# Side-chain replacements in a minibinder against a DUF4259 domain-containing protein

The target was a DUF4259 domain-containing protein from Actinomycetes.

Target sequence: MMVEDFPAKEESIIREVLLEGLDDWVPVDRVIGMARELAEEDGEEFRGLATSVLELVLRRELMTVGEIGESGFESWLAPADAVVASVVARLDGVDWLPLGGACWLANTSAGDRLATEWLAG

Starting binder sequence: MTLERRRRDKALDRLFLALARLALELKEQGIITKEQVIEILEEAIEEIAKLSPHEARIVQGELNAWKGR

Structure prediction before any mutation:
């Protein structure tokens, strides 16, 4: 039984993103692309859906956001309650077509645990 | 989705992203045109579709959105 209860569309995206994050960093593009596919009949829903996914993974500290620099993953220093707005502002700046250039996501320990539970079940 | 299919789709997505970033850098440097970027990425999507129609739809959506800018 799931520890967290997510809305159905968000859960399907969060599951895939956290599973990808077990052994890799995940570009925010992945959230956007999956959201776009799920909302293809309603284009207005993809940005809202992607934002809802980001809210869930970042505010619940399942993932952190950052950039890939010379030393590897470099987490942003933004507080958890402001980080989603920062991501959305960056995405707005590239018309939600980041092509790897906006930001990346990394699983936290909590994110890894949830993904591992989903692999087992 | 099986673990094998998930690993394949992730690899295809990462390769497409790397290719797209490279193609756009070459365009920014004036080495290739926008049309050449589209040709390169559409050819890649054709190959992706042979392996994963699902992943091809995702990356096609990204390319289509980029083409409309």
């Amino acid at each position: 039984m799931m520890v967290e209860d997510f809305p159905a569309k968000e859960e399907s995206i969060i599951r895939e993103v956290l599973l990808e994050g077990l052994d890799d960093w995940v570009p925010v593009d992945r959230v956007i692309g999956m959201a776009r596919e799920l909302a293809e009949e309603d284009g207005e829903e993809f940005r809202g859906l992607a934002t809802s996914v980001l809210e869930l993974v970042l505010r619940r500290e399942l993932m952190t956001v950052g950039e890939i620099g010379e030393s590897g993953f470099e987490s942003w220093l933004a507080p958890a309650d402001a980080v989603v707005a920062s991501v959305v502002a960056r995405l707005d700046g590239v018309d939600w077509l980041p092509l790897g250039g906006a930001c990346w996501l990394a699983n936290t320990s909590a994110g890894d645990r949830l993904a591992t539970e989903w692999l087992a079940g | 989705m099986t673990l094998e299919r998930r690993r394949r789709d992730k690899a295809l997505d990462r390769l497409f992203l790397a290719l797209a970033r490279l193609a756009l850098e070459l365009k920014e440097q004036g080495i290739i045109t926008k049309e050449q970027v589209i040709e390169i990425l559409e050819e890649a999507i054709e190959e992706i579709a042979k392996l994963s129609p699902h992943e091809a739809r995702i990356v096609q959506g990204e390319l289509n959105a980029w083409k409309g800018r």

All structures and binding effects described here were computed, not measured.

## Trial 1: p.Lys10Arg + p.Leu17Phe

These helix 1 replacements ranked far lower than the starting design, which served as the reference. Binder Lys10 had formed a salt bridge with target Asp23, and Leu17 had rested against target Leu99 and Gly100. Charge and hydrophobicity were preserved, so added bulk was a possible cause, but the variant could not be placed reliably.

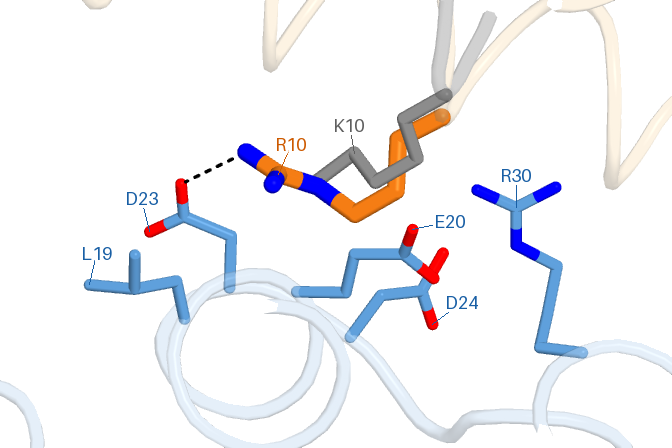
The p.Lys10Arg site, with the old side chain gray, the new one orange and target residues, including Glu20, Asp23 and Asp24, blue. Only one of the repeated predictions is pictured each time, with dashes for its possible hydrogen bonds; only those that persist from model to model count as bonds in the text.

## Trial 2: p.Arg21Leu + p.Glu62Lys

This pair was predicted to diminish binding sharply. In helix 1, binder Arg21 had hydrogen-bonded to the backbone of target Leu99, which a leucine side chain cannot do. Binder Glu62, in helix 3, had only grazed target Asp29, Arg36 and Leu97. No dependable complex emerged, and the two effects could not be separated.

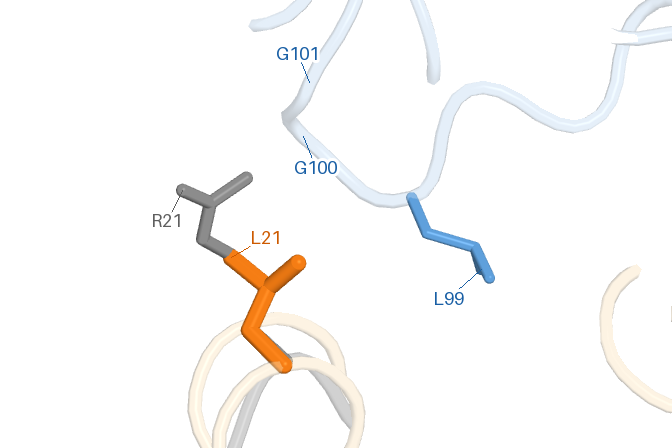
The p.Arg21Leu replacement, overlaid on the reference pose near target Leu99, Gly100 and Gly101.

## Trial 3: p.Asp13Glu + p.Trp66Leu

The variant ranked far lower. Binder Asp13, in helix 1, had formed a salt bridge with target Arg30, while Trp66, in helix 3, had brushed target Leu97. Glutamate retained the charge, and the uncertain placement left the decline unexplained.

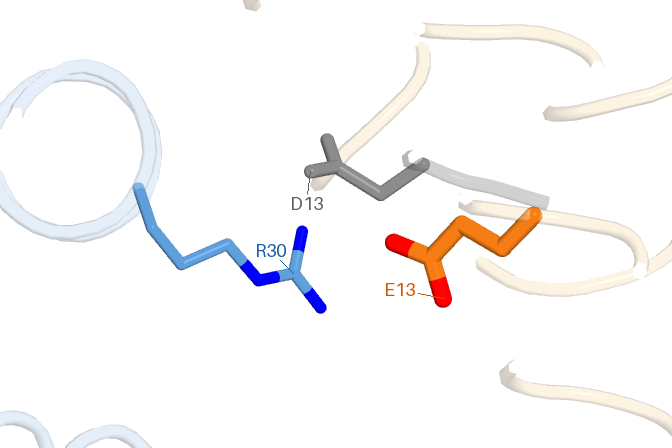
The p.Asp13Glu replacement, overlaid on the reference pose beside target Arg30.

## Trial 4: p.Asp13Phe + p.Glu62Lys

These replacements also ranked far below the reference. Phenylalanine removed the charge that had paired with target Arg30, and lysine might have repelled target Arg36. Without a credible binding geometry, neither explanation could be checked.

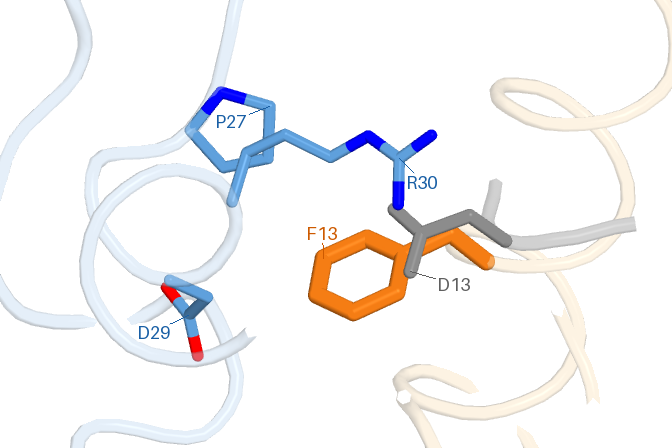
The p.Asp13Phe site with target Pro27, Asp29 and Arg30.

## Trial 5: p.Arg6His + p.Arg14Val + p.Ile58Trp

Predicted binding diminished greatly. In helix 1, binder Arg6 and Arg14 had paired with target Glu16 and Asp24, respectively, and Arg14 had hydrogen-bonded to the backbone of target Trp25. Binder Ile58, in helix 3, had lain against target Gly33 and Glu37. Removing arginines from this acidic surface was plausibly costly, although the variant's position remained unresolved.

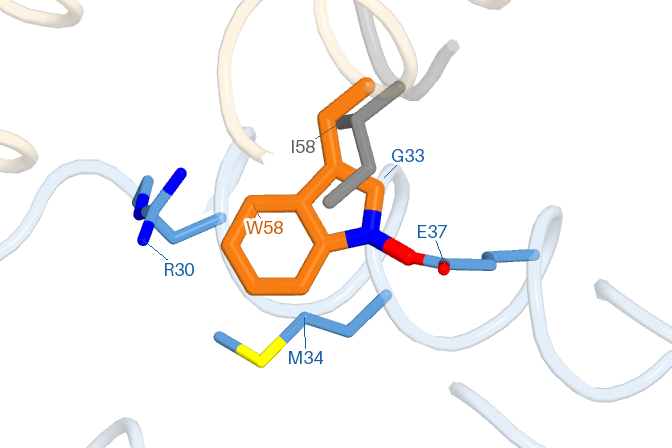
The p.Ile58Trp site with target Arg30, Gly33, Met34 and Glu37.

## Trial 6: p.Ile58Val + p.Trp66Val

The double valine variant ranked far lower, leaving the starting design as the reference. Both helix 3 side chains shrank, offering less surface to target Gly33, Glu37 and Leu97. Valine's modest helix propensity may also have contributed, but no trustworthy complex was obtained.

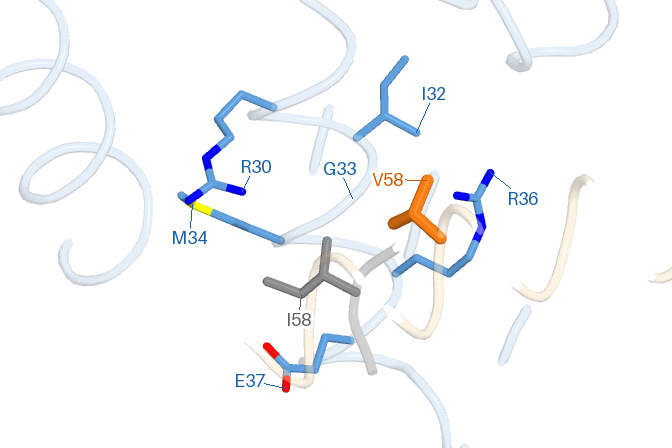
The p.Ile58Val replacement, overlaid on the reference pose near target Gly33, Met34 and Glu37.

## Trial 7: p.Ala20Met + p.Ala65Tyr

This pair was predicted to boost binding greatly and became the reference. Binder Ala20, in helix 1, had lacked a consistent partner, whereas Met20 reached target Leu97 and Leu99. In helix 3, Ala65 had only skimmed target Arg36 and Leu97. Tyr65 packed against both and against target Phe46, while hydrogen-bonding to target Arg47 and to the side chain and backbone of Asp95.

Nearby, binder Leu17 exchanged target Gly100 for Asp29, and target Leu97 met binder Glu62 instead of Arg69. The larger side chains probably filled space the alanines had left empty, though their separate contributions were unknown.

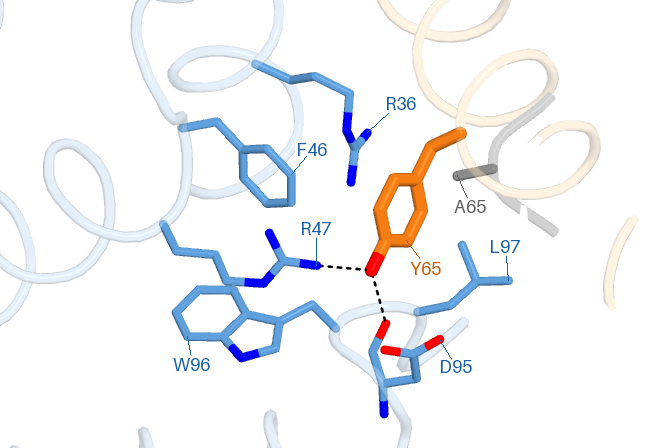
The p.Ala65Tyr site with target Arg36, Phe46, Arg47, Asp95 and Leu97.

## Trial 8: p.Arg21Tyr + p.Arg57Asn

Against the new reference, this variant ranked far lower. Binder Arg21 had packed against target Leu99 and bonded to its backbone, and Arg57, in helix 3, had formed a salt bridge with target Glu37. The neutral replacements may have sacrificed these interactions, but the modelled complex was too uncertain to tell.

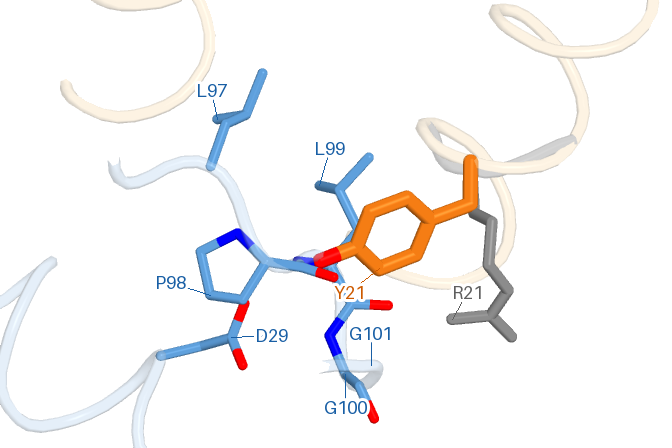
The p.Arg21Tyr replacement, overlaid on the reference pose near target Leu97, Leu99 and Gly100.

## Trial 9: p.Lys10His + p.Glu62Asn

The ranking was essentially unchanged, and the reference was retained. Binder Lys10 had contacted target Glu20 and paired with Asp23; His10 hydrogen-bonded to target Glu20 and Asp24 and touched Val26. Binder Asn62 removed a negative charge near target Asp29 and traded packing against Leu97 for a hydrogen bond to Arg36. Binder Leu17 lost target Leu99, so gains and losses may have cancelled.

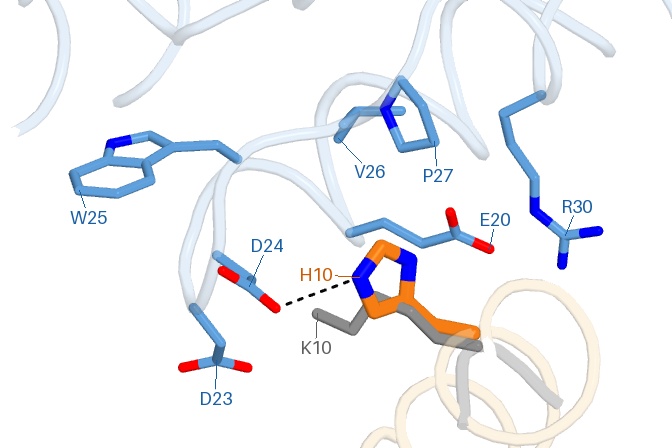
The p.Lys10His site with target Glu20, Asp23, Asp24 and Val26.

## Trial 10: p.Tyr65Trp + p.Arg69Trp

Introducing these tryptophans was predicted to diminish binding severely. The binder adopted a different pose, with Trp65 against target Asp29, Arg30 and Gly33, away from the tyrosine's partners. Arg69, in the binder's terminal loop, had paired with target Asp95, whereas Trp69 lay against target Arg36. The bulkier rings apparently could not reproduce the polar network around Asp95.

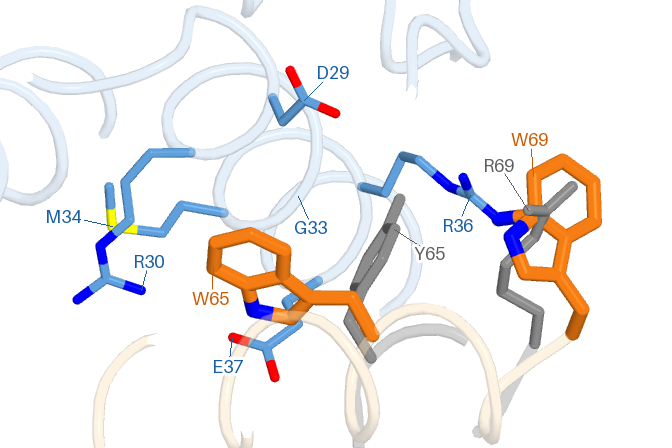
The p.Tyr65Trp + p.Arg69Trp sites near target Asp29, Arg30, Gly33 and Arg36, with the old binder overlaid on the new pose.

## Trial 11: p.Met20Val + p.Arg21Thr + p.Tyr65Met

This combination ranked far lower. Binder Val20 kept target Leu99 but lost Leu97, and Thr21 scarcely reached Leu99, forfeiting the backbone hydrogen bond. Binder Met65 still met target Arg36 and Phe46 but lacked the tyrosine's hydrogen bonds and Leu97 contact. A looser hold on this target loop probably outweighed a new salt bridge from binder Lys10 to target Asp24.

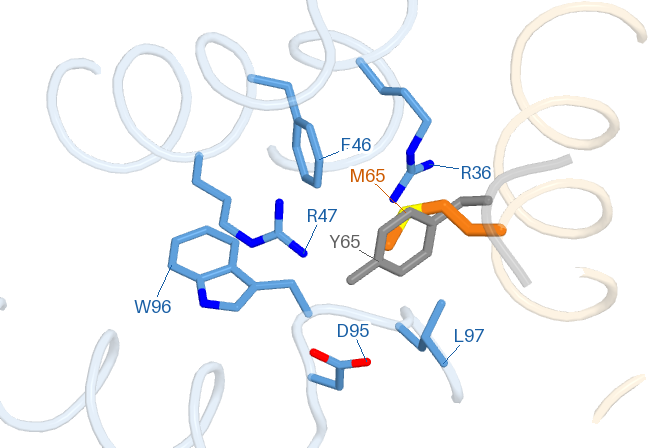
The p.Tyr65Met site with target Arg36, Phe46, Arg47, Asp95 and Leu97.

## Trial 12: p.Arg6Ala + p.Glu55Met

A large fall in rank followed these replacements. Binder Arg6 and Glu55, in helices 1 and 3, had formed salt bridges with target Glu16 and Arg30, respectively. In the variant's altered pose, Ala6 met target Trp25 and Ile68, and Met55 grazed target Trp104. One or both charge pairs may therefore have helped orient the binder.

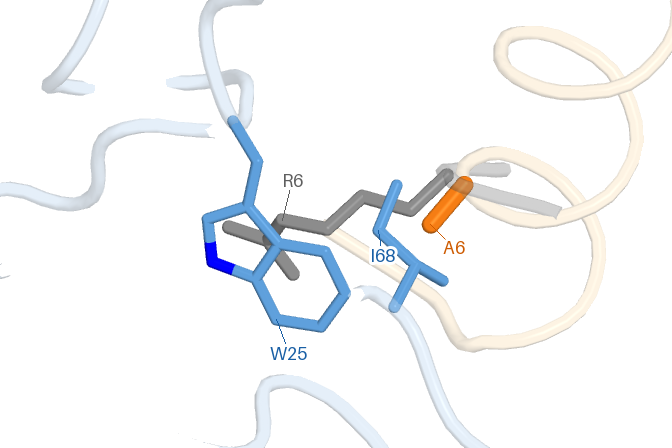
The p.Arg6Ala site near target Trp25 and Ile68, with the old binder overlaid on the new pose.

## Trial 13: p.Lys10Ala + p.Glu62Gln

This variant ranked higher and was carried forward as the reference. Binder Ala10 gave up the salt bridge to target Asp23 but still touched Glu20, which now paired with binder Arg14. Binder Gln62 preserved packing against target Leu97 without placing a like charge beside Asp29, and binder Leu3 gained contact with target Leu119. Reduced repulsion plausibly helped, although neutral Asn62 had brought no net gain alongside His10.

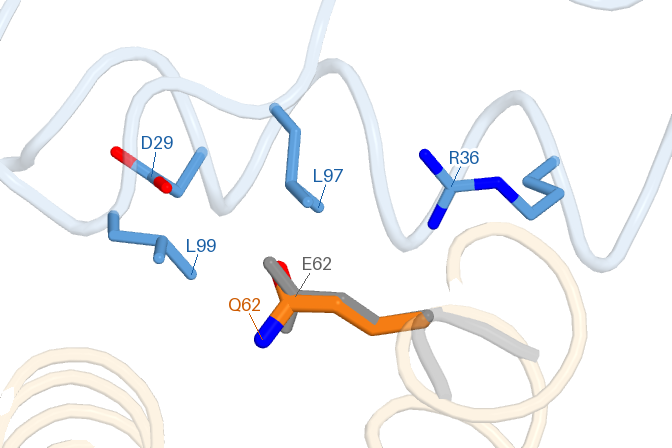
The p.Glu62Gln site with target Asp29, Arg36, Leu97 and Leu99.

## Trial 14: p.Arg5Glu + p.Asp13Phe + p.Ile58Phe

Together, these replacements were predicted to boost binding, and all entered the reference. Binder position 5, in helix 1, had no persistent target contact before or after. Phe13 exchanged the salt bridge with target Arg30 for packing across Pro27, Asp29 and Arg30. Where binder Ile58 had touched only target Gly33, Phe58 also covered Arg30, Met34 and Glu37.

Flat rings probably suited this helix face, where glycine leaves room and charged side chains offer nonpolar stems. Phe13 had also appeared in trial 4, suggesting that the earlier decline reflected Lys62 or the different background.

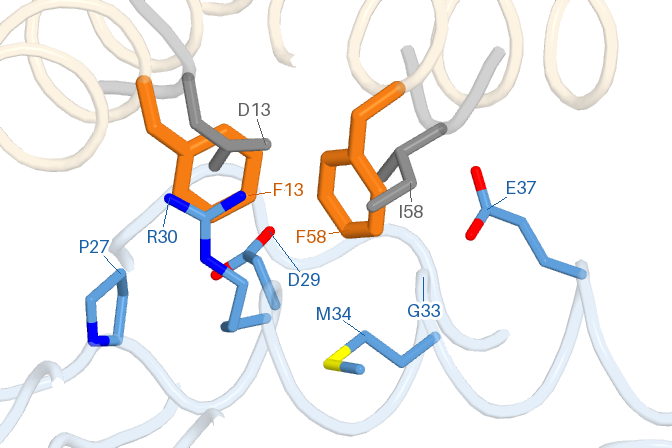
The p.Asp13Phe + p.Ile58Phe sites with target Pro27, Asp29, Arg30, Gly33, Met34 and Glu37.

## Trial 15: p.Phe13Ile + p.Gln62Glu

The pair ranked far lower. Binder Ile13 retained target Arg30 but lost Pro27 and Asp29. Gln62 had hydrogen-bonded to target Arg36; Glu62 formed a salt bridge there but returned negative charge to the vicinity of target Asp29. Binder Phe58 also lost target Glu37. Reduced packing, repulsion or both likely outweighed the new charge pair.

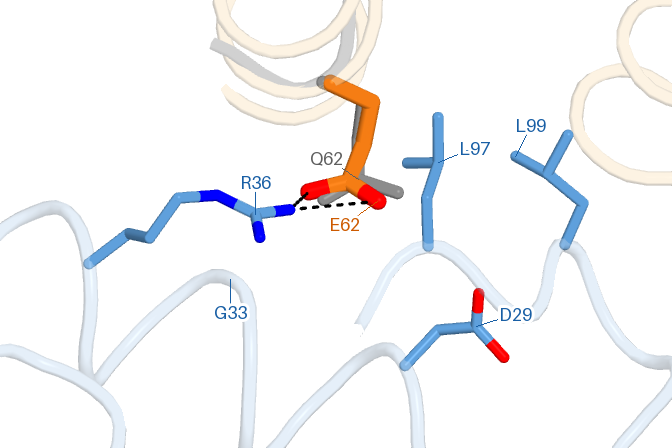
The p.Gln62Glu site with target Asp29, Gly33, Arg36 and Leu97.

## Trial 16: p.Phe58Trp + p.Trp66Val

Predicted binding diminished steeply with this pair. Binder Trp58 kept target Met34 and Glu37 but lost Arg30 and Gly33, while Val66 hardly reached target Leu97, against which Trp66 had packed. Binder Leu17 also lost target Leu99. The larger ring may have fitted poorly over the glycine, and valine may have been too short.

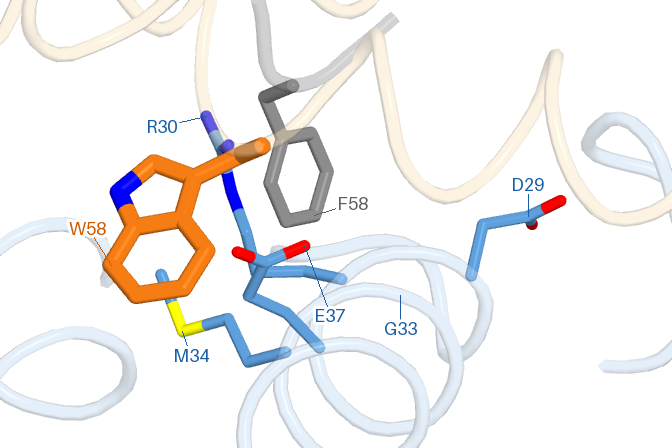
The p.Phe58Trp site with target Arg30, Gly33, Met34 and Glu37.

## Final design and target preferences

The trial 14 variant was best overall and ranked far higher than the start. It carried p.Arg5Glu + p.Lys10Ala + p.Asp13Phe + p.Ala20Met + p.Ile58Phe + p.Glu62Gln + p.Ala65Tyr.

Final binder sequence: MTLEERRRDAALFRLFLALMRLALELKEQGIITKEQVIEILEEAIEEIAKLSPHEARFVQGQLNYWKGR

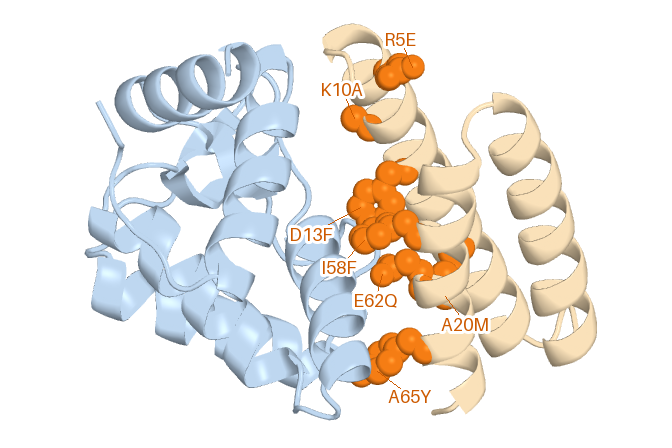
The final complex, with the target pale blue, the binder pale orange and side chains differing from the start as orange spheres.

The predictions favored broad packing bordered by complementary charges. Binder Phe13 and Phe58 covered the target surface from Pro27 to Glu37, while Leu17, Met20 and Trp66 engaged the target loop bearing Leu97 and Leu99. At binder position 65, tyrosine supplied both a ring and a hydrogen-bonding hydroxyl. Binder arginines 6, 7, 14 and 69 paired with target acids, Arg21 held the backbone of target Leu99, and Glu55 paired with target Arg30. Position 10 tolerated alanine, and neutral glutamine appeared to suit position 62, between target Asp29 and Arg36.

Because replacements were always combined, these individual preferences remained inferences. The predictions disfavored combinations that introduced charge at binder position 62, placed tryptophan at 58, 65 or 69, shortened the side chains at 20, 21 or 66, or removed the charges at 6, 14 or 55.